Designing a nanobody against RutC family protein C23G10.2

This site poses a problem of mixed chemistry. Small nonpolar residues lie among charged ones on a helix and its neighboring loops and strands, so a binder must cover hydrocarbon while accommodating the charges beside it. The target is RutC family protein C23G10.2, and the binder is a nanobody. Every structure and binding effect here is a computational prediction, not a measurement.

Target sequence: MSRQHVSSGGAWEAQVGYARAVRVGPTVHLSGTTAPGADARAQTEAIFEIAEKALAALGARLEDVVRTRMYVIDIEKDWPAIAEVHQARLGKTPPAATMVQVAKFIAPEVKVEIEMEAIIPGQSSL

Starting binder: QVQLQESGGGLVQPGGSLRLSCAASGTISDVGALGWYRQAPGKERELVASIVGDKVPSYAESVEGRFTISRDNVKNTLYLQMNSLKPEDTAMYYCRDWDSQSWGQGTQVTVSS

Predicted complex (target, then binder):
């Protein structure tokens, strides 16, 4: 299967050796994504904007997302806002999902990080 | 590497307006996030406004309704229009590119009567 990736010039990509997203055949993997925002809702909204564009660069749409993992710094406070955005963007084609609290992110301002997996239906390798 | 340069700060009376600019040199992702931050004396640096591409922006509660962030992808420039300025808006203002984690050197905004 052919392999493609998208880079975003992130500070960590070259240092750690990862890409924004990777495609192998019909399968697309989005790296854990964070974004600026004053609260968890704003960060989650921005994450979905970034994710949608990264997936599109590899031929996938949000409706092709089959798996999400949501990592949250303060789940009791922020889960309702994060879930609301997740429902608004993915609820018509609901993926398998995980939401858990984590102890720490590298950047102290981050409230939520999301990774995604997508499968493009009926597609051959690019 | 992205290099960022802020301008447009200065001294202004309460209720006044300023427009900050952030010129970027190098490649900035058209899908990435850009933001304005500020740091007042003795305080932590805080997010003021952010924008992903040219989509709907996000604002800190303390500035919502008064500040407007915008982006000109052709000029590779980020803007912050600041209206109805208050003394508590006095700070060094920085622009930031989220993907590269680059910061500008900052521009001072001072609001005093």
């Amino acid at each position: 299967m052919s392999r493609q990736h998208v880079s975003s010039g992130g500070a960590w990509e070259a240092q750690v050796g990862y890409a924004r997203a990777v495609r192998v055949g019909p399968t697309v993997h989005l790296s854990g994504t964070t974004a600026p925002g004053a609260d968890a809702r704003a960060q989650t909204e921005a994450i979905f904007e970034i994710a949608e564009k990264a997936l599109a660069a590899l031929g996938a749409r949000l409706e092709d997302v089959v798996r999400t993992r949501m990592y949250v710094i303060d789940i009791e406070k922020d889960w309702p806002a994060i879930a609301e955005v997740h429902q608004a963007r993915l609820g018509k084609t609901p993926p398998a999902a995980t939401m858990v609290q984590v102890a720490k992110f590298i950047a102290p301002e981050v409230k939520v990080e999301i990774e995604m997996e997508a499968i493009i239906p009926g597609q051959s390798s690019l | 590497q992205v290099q960022l340069q802020e301008s447009g700060g200065g001294l202004v009376q309460p209720g006044g307006s300023l427009r900050l600019s952030c010129a970027a040199s190098g490649t900035i992702s058209d899908v990435g996030a850009l933001g304005w931050y500020r740091q007042a004396p003795g305080k932590e640096r805080e997010l003021v406004a952010s924008i992903v591409g040219d989509k709907v922006p996000s604002y800190a509660e303390s500035v919502e309704g008064r500040f407007t962030i915008s982006r000109d992808n052709v000029k590779n420039t980020l803007y912050l229009q600041m209206n109805s300025l208050k003394p508590e808006d006095t700070a060094m203002y920085y622009c930031r590119d989220w993907d590269s984690q680059s910061w500008g050197q900052g521009t001072q905004v001072t609001v005093s009567s």

Numbering is sequential along each chain rather than by antibody convention. Initially, the binder's CDR1 and CDR2 loops meet the target's helix at V31 and V52, while A33, S50 and framework L47 gather around target P36. In CDR3, W98 lies along the same target loop, and R96 and D99 pair with target E109 and R20. Each candidate makes swaps in the binder and is compared with the parent sequence, the best design so far.

1. Problem: Is S50D+R96P worth making? Solution: Probably not; binding is predicted to fall sharply. In the parent sequence, S50 rests on target P36 and R96 forms a salt bridge with target E109. The candidate has no reliable placement. Charge beside a proline ring, a lost ion pair or a constrained backbone could each contribute.

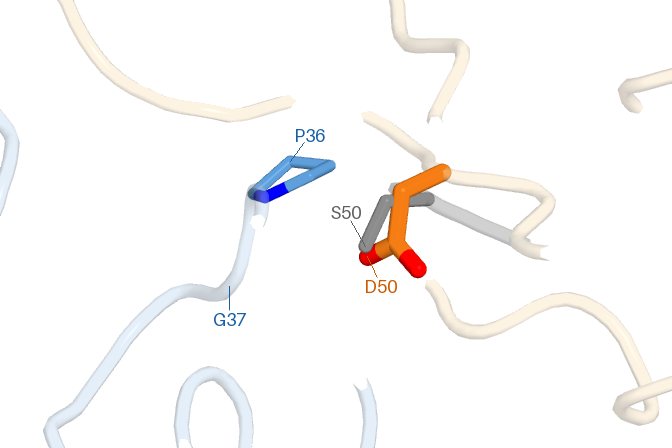
S50D near target P36 and G37, with the old side chain gray, the new one orange and target residues blue. Each close-up shows one of several predicted models, with close polar atoms joined by dashes; some don't hold up in repeat predictions, and the text doesn't count them.

2. Problem: Would V52W+S100N make the binder hold the target any differently? Solution: Yes, far more weakly, by prediction. V52 sits against target A46 and E49, while S100 only grazes target A11. No dependable complex emerges. Tryptophan may crowd the helix, but the swaps are not separated.

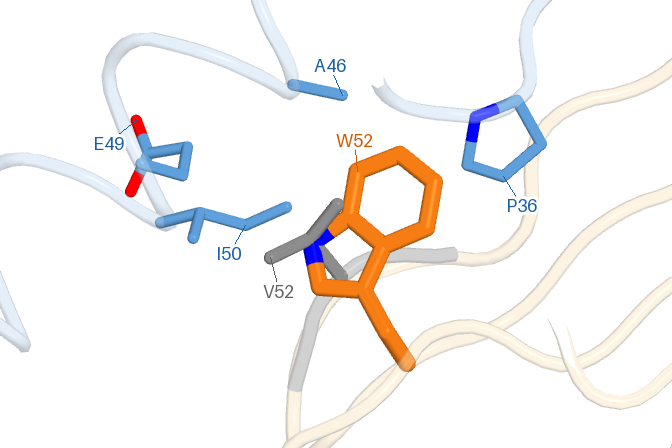
V52W with target P36, A46, E49 and I50.

3. Problem: Does V52E+S100R compromise binding? Solution: Yes, severely, in the prediction. The binder again has no trustworthy position. Glutamate would bring negative charge to where valine meets target E49, a plausible repulsion, though the arginine near target A11 may also matter.

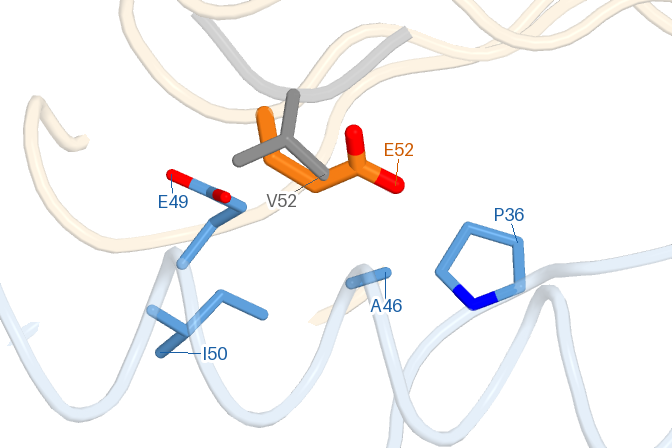
V52E with target P36, A46, E49 and I50.

4. Problem: Is S58L+D99I a worthwhile change? Solution: Probably not; a large loss of binding is predicted. S58 skims target A38 and A42, and D99 has a salt bridge to target R20 and a backbone hydrogen bond to target A11. Isoleucine cannot pair with arginine, but without a credible structure neither swap can be singled out.

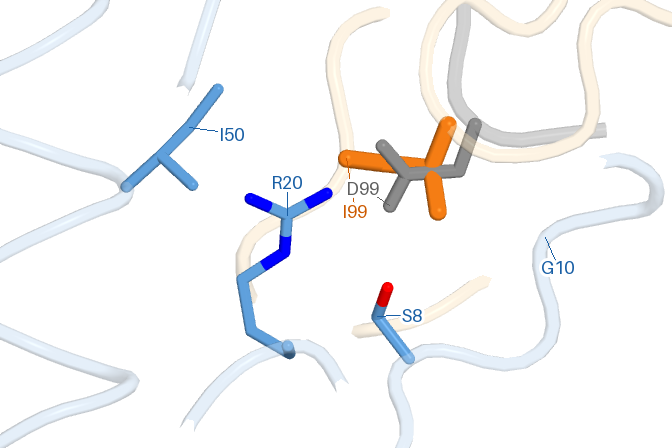
D99I with target S8, G10, R20 and I50.

5. Problem: Would V31Q+S50Y alter binding? Solution: No, essentially no difference is predicted. Q31 leans on target K53 as valine does. Y50 keeps target P36, reaches G37 and A46, and hydrogen-bonds to the backbone of A42, while binder D99 picks up target S8. Evidently a ring can fit at 50, but the added contacts bring no net gain and the parent sequence stays.

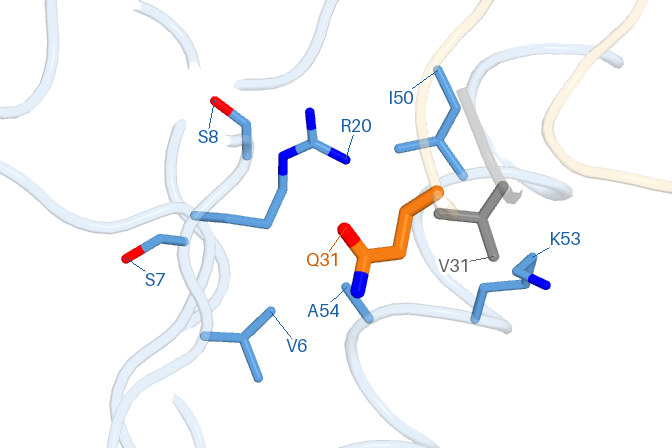
V31Q with target V6, S7, S8, R20, I50, K53 and A54.

6. Problem: Is binding compromised by V52F+D99L? Solution: Yes, it is predicted to drop steeply. The swaps replace the valine against target A46 and E49 and the aspartate paired with target R20, and the binding arrangement becomes uncertain. Another large ring at 52 suggests crowding, though it again has a companion swap.

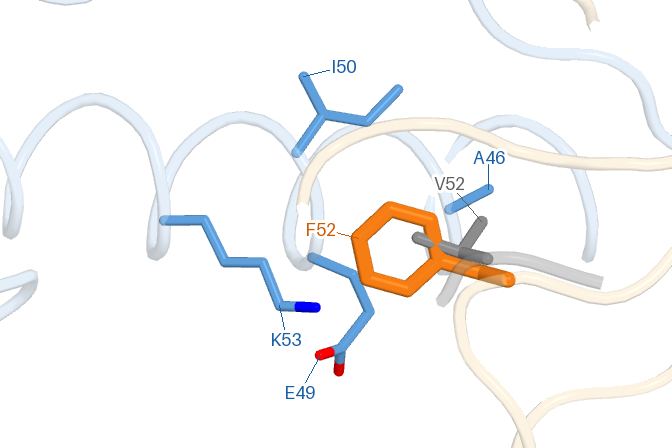
V52F with target A46, E49, I50 and K53.

7. Problem: Is D30V+S50G worth trying? Solution: Probably not; much weaker binding is expected. D30 has only a marginal contact with target K53, and S50 touches target P36. The candidate finds no convincing fit. Valine removes a charge near the lysine and glycine removes a side chain, so either might contribute.

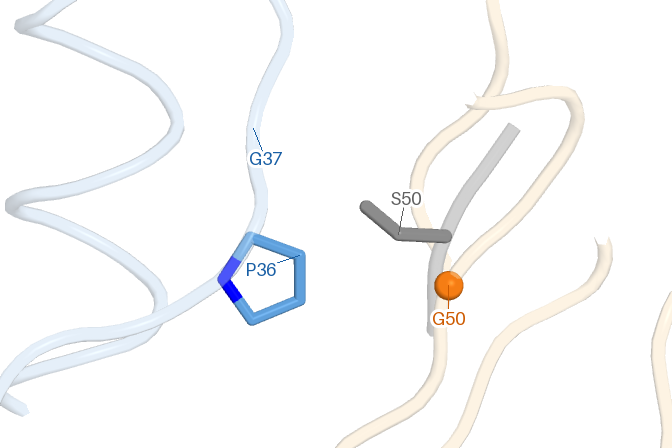
S50G beside target P36 and G37.

8. Problem: Would S50D alone change how the binder holds the target? Solution: Yes, a far weaker hold is predicted. With just the serine against target P36 replaced, no reliable complex forms in the model. Since the larger tyrosine can fit here, the likely trouble is charge: aspartate would give up water to face a nonpolar ring.

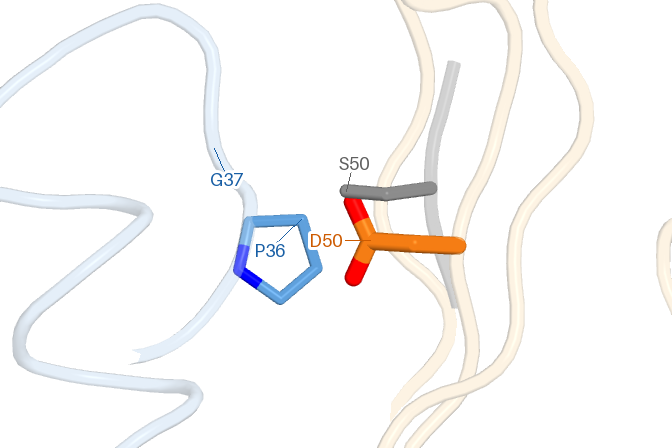
S50D beside target P36 and G37.

9. Problem: Does S100I compromise binding? Solution: Yes, predicted binding declines. Serine brushes target A11, whereas isoleucine makes no lasting contact, although binder Q101 now meets target W12. A hydrophobic side chain with nothing to cover may be a poor fit here, but the contacts do not settle the cause.

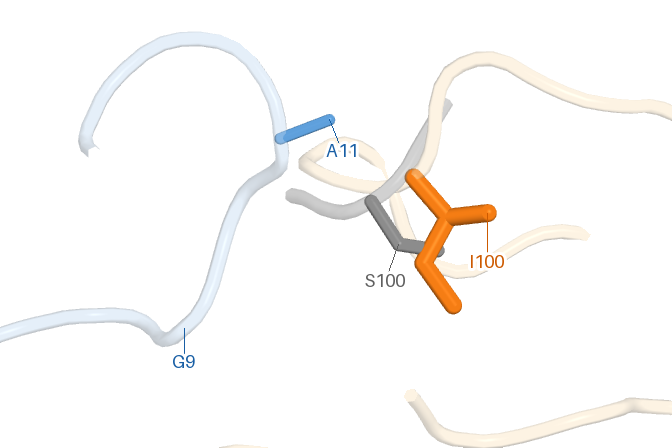
S100I near target G9 and A11.

10. Problem: Is K55Y+S58L worth it? Solution: Probably not; binding is predicted to fall a long way. K55 lightly touches target E49 and K53, and S58 is at the edge of target A38 and A42. The candidate cannot be placed with confidence. Losing a positive charge near E49 could hurt, but S58L also appears in the much weaker candidate 4.

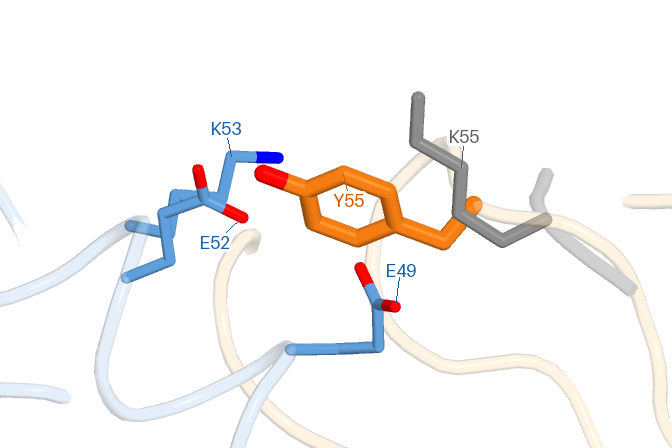
K55Y with target E49, E52 and K53.

11. Problem: Would V31F make any difference to binding? Solution: Yes, stronger binding is predicted. Valine in this CDR1 position reaches only target K53. Phenylalanine keeps that contact and extends to target V6, A54 and A57, probably covering a nonpolar patch between strand and helix that valine is too short to fill. This becomes the parent sequence.

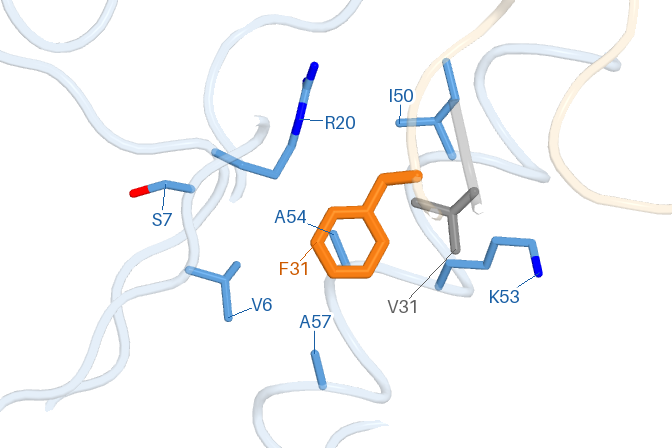
V31F with target V6, S7, R20, I50, K53, A54 and A57.

12. Problem: Does G53V+Q101E compromise binding? Solution: It doesn't; it is predicted to strengthen it. Binder G53 scarcely meets target K53, but valine nestles against target E49, I50 and K53. Q101 has no steady partner, whereas E101 hydrogen-bonds to target W12. Binder D30 gains a backbone hydrogen bond to K53, and V52 loses E49. Either the added packing or the polar bonds could explain the gain, and both swaps are carried forward.

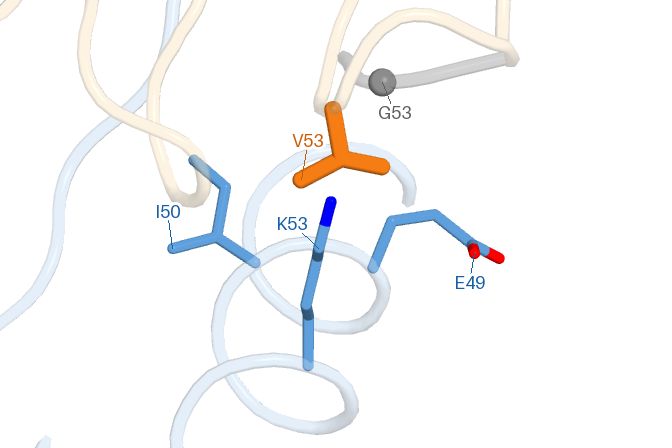
G53V with target E49, I50 and K53.

13. Problem: Is S50F+V56R worth making? Solution: Probably not; binding is predicted to fall. F50 extends from target P36 to G37 and A46, but R56 only grazes the target E49 that valine rests on. Binder V53 loses its packing with target E49 and K53. A new backbone hydrogen bond from V53 and a salt bridge from binder D54, both to K53, apparently do not compensate.

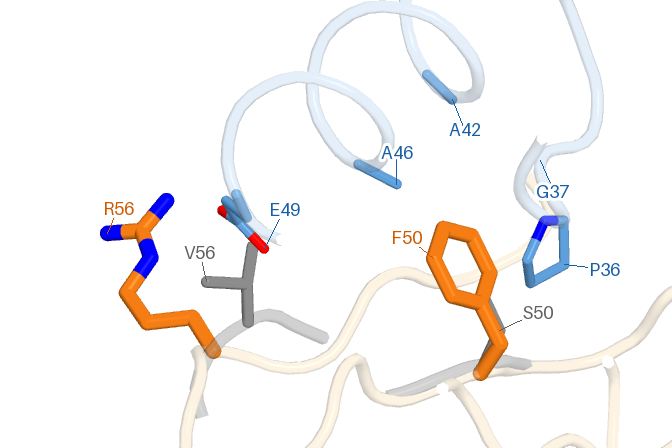
S50F and V56R with target P36, G37, A42, A46 and E49.

14. Problem: Would S29L+E101W change binding? Solution: Yes, it is expected to be far weaker. S29 touches target S8 and hydrogen-bonds to its backbone, while E101 bonds to target W12. Both swaps put bulky hydrophobic groups in place of polar contacts, which may be why no dependable arrangement emerges.

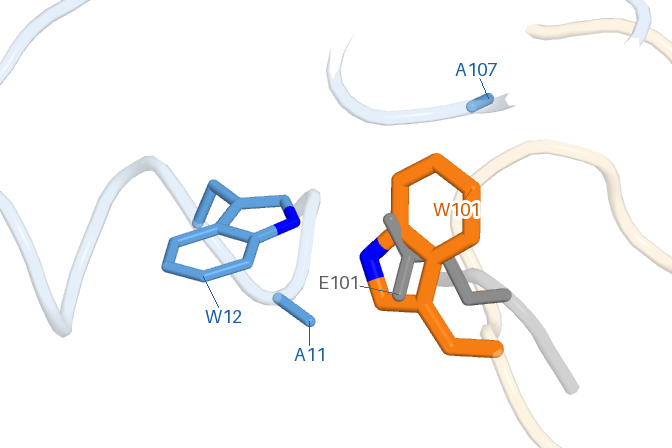
E101W, laid onto the earlier design's pose, with target A11, W12 and A107.

15. Problem: Is binding compromised by S50G alone? Solution: Yes, a loss is predicted. Serine touches target P36, while glycine has no steady contact with the target. Even this small side chain seems useful, perhaps by filling space beside the proline or steadying the binder's backbone.

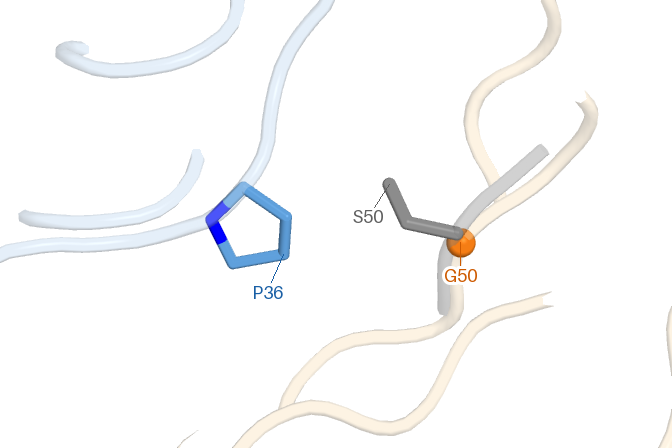
S50G beside target P36.

16. Problem: Is F31V+S100N a worthwhile change? Solution: Probably not; a large fall in binding is predicted. Valine retains target S8 and K53 but gives up the ring's contacts with V6, S7, A54 and A57. S100 skims target G10 and A11, whereas N100 rests on G10 and hydrogen-bonds to the A11 backbone. Given candidate 11, the missing ring likely explains part of the loss, though asparagine may contribute.

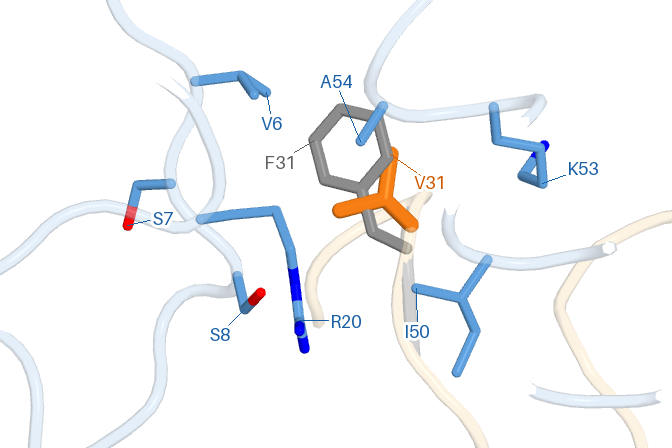
F31V with target V6, S7, S8, R20, I50, K53 and A54.

17. Problem: Would V56Y+P57T make the binder hold on any differently? Solution: Yes, more strongly, by prediction. V56 touches only target E49, while tyrosine lies along E45, A46 and E49 and hydrogen-bonds to E45. Binder V52 also gains target P36. Position 57 has no steady contact before or after, so tyrosine is the more visible explanation, but removing proline may help the loop adjust. Both swaps join the parent sequence.

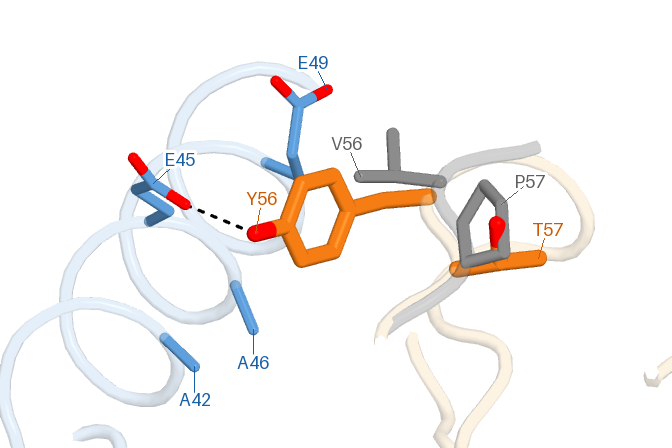
V56Y and P57T with target A42, E45, A46 and E49.

18. Problem: Does D99L compromise binding? Solution: No, predicted binding is intact. Leucine trades the salt bridge with target R20 for packing against target S8 and G10. Binder S29 loses packing with S8, D30 its backbone bond to target K53, and F31 its contact with target S7. The salt bridge appears replaceable in this parent sequence, which is retained. That casts suspicion on V52F in candidate 6, although the parent sequence there differs.

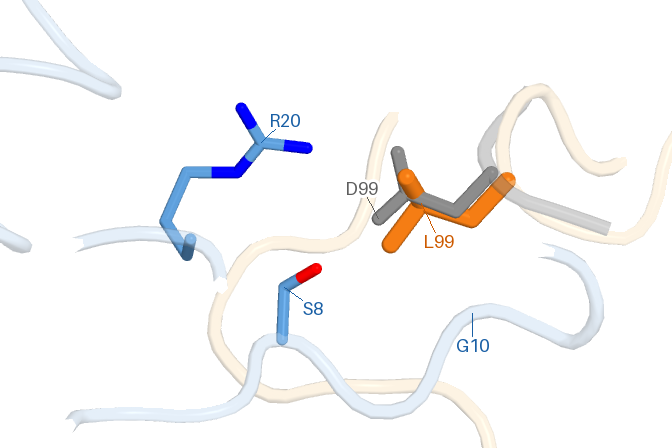
D99L with target S8, G10 and R20.

19. Problem: Is A33L+E101K worth it? Solution: Probably not; weaker binding is expected. A33 touches target P36, but leucine meets target I50 instead. K101 lies against target W12, which E101 by now only brushes. Binder F31 gains I50 but loses target S7 and A57, and W98 loses its hydrogen bond to the backbone of target T34. The larger leucine may displace its neighbors, though the charge reversal is not tested separately.

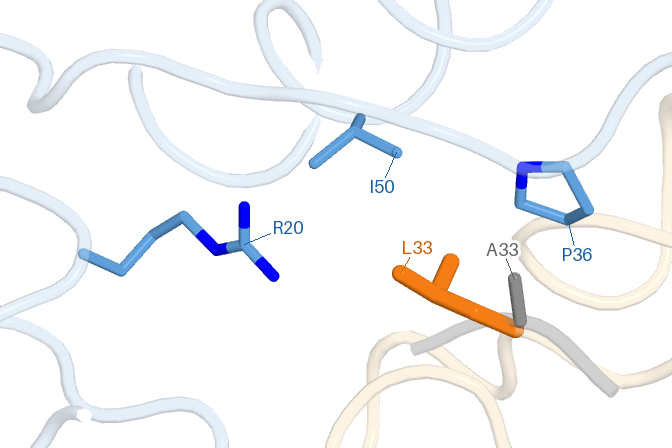
A33L with target R20, P36 and I50.

The best design is candidate 17, which carries V31F+G53V+V56Y+P57T+Q101E. It has a confidently modelled interface and is predicted to bind far better than the start.

Final binder: QVQLQESGGGLVQPGGSLRLSCAASGTISDFGALGWYRQAPGKERELVASIVVDKYTSYAESVEGRFTISRDNVKNTLYLQMNSLKPEDTAMYYCRDWDSESWGQGTQVTVSS

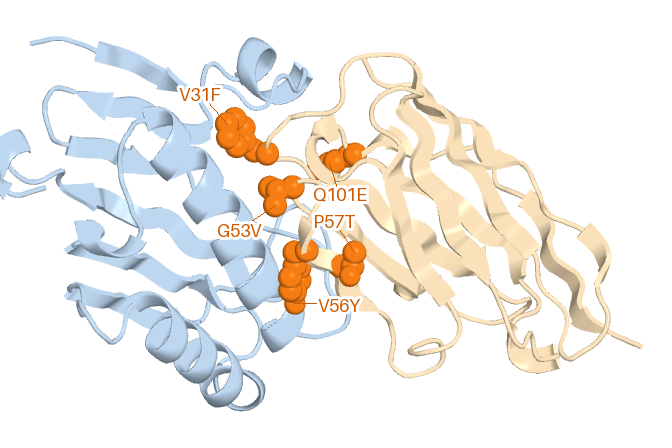
The final complex, with the target pale blue, the binder pale orange and side chains that differ from the start as orange spheres.

The predictions favor a binder that covers the nonpolar parts of the target's helix. The clearest case is phenylalanine at 31, spanning target V6, K53, A54 and A57. Compact valines at 52 and 53 cover target I50 and its neighbors, and tyrosine at 56 offers a ring and a hydroxyl to E45, although the gains at 53 and 56 each come with a second swap.

Around target P36, the favored design keeps small, uncharged A33 and S50 beside L47 and W98, the last of which also bonds to target T34 and is never varied. Polar contacts complete the interface: binder S29 with target S8, the D30 backbone with K53, K55 with E49, R96 with E109, and the apparently replaceable D99 with R20.

The predictions argue directly against aspartate or glycine at 50 and isoleucine at 100. On the weaker evidence of paired swaps, they also discourage large rings or negative charge at 52, and leucine at 29, 33 or 58.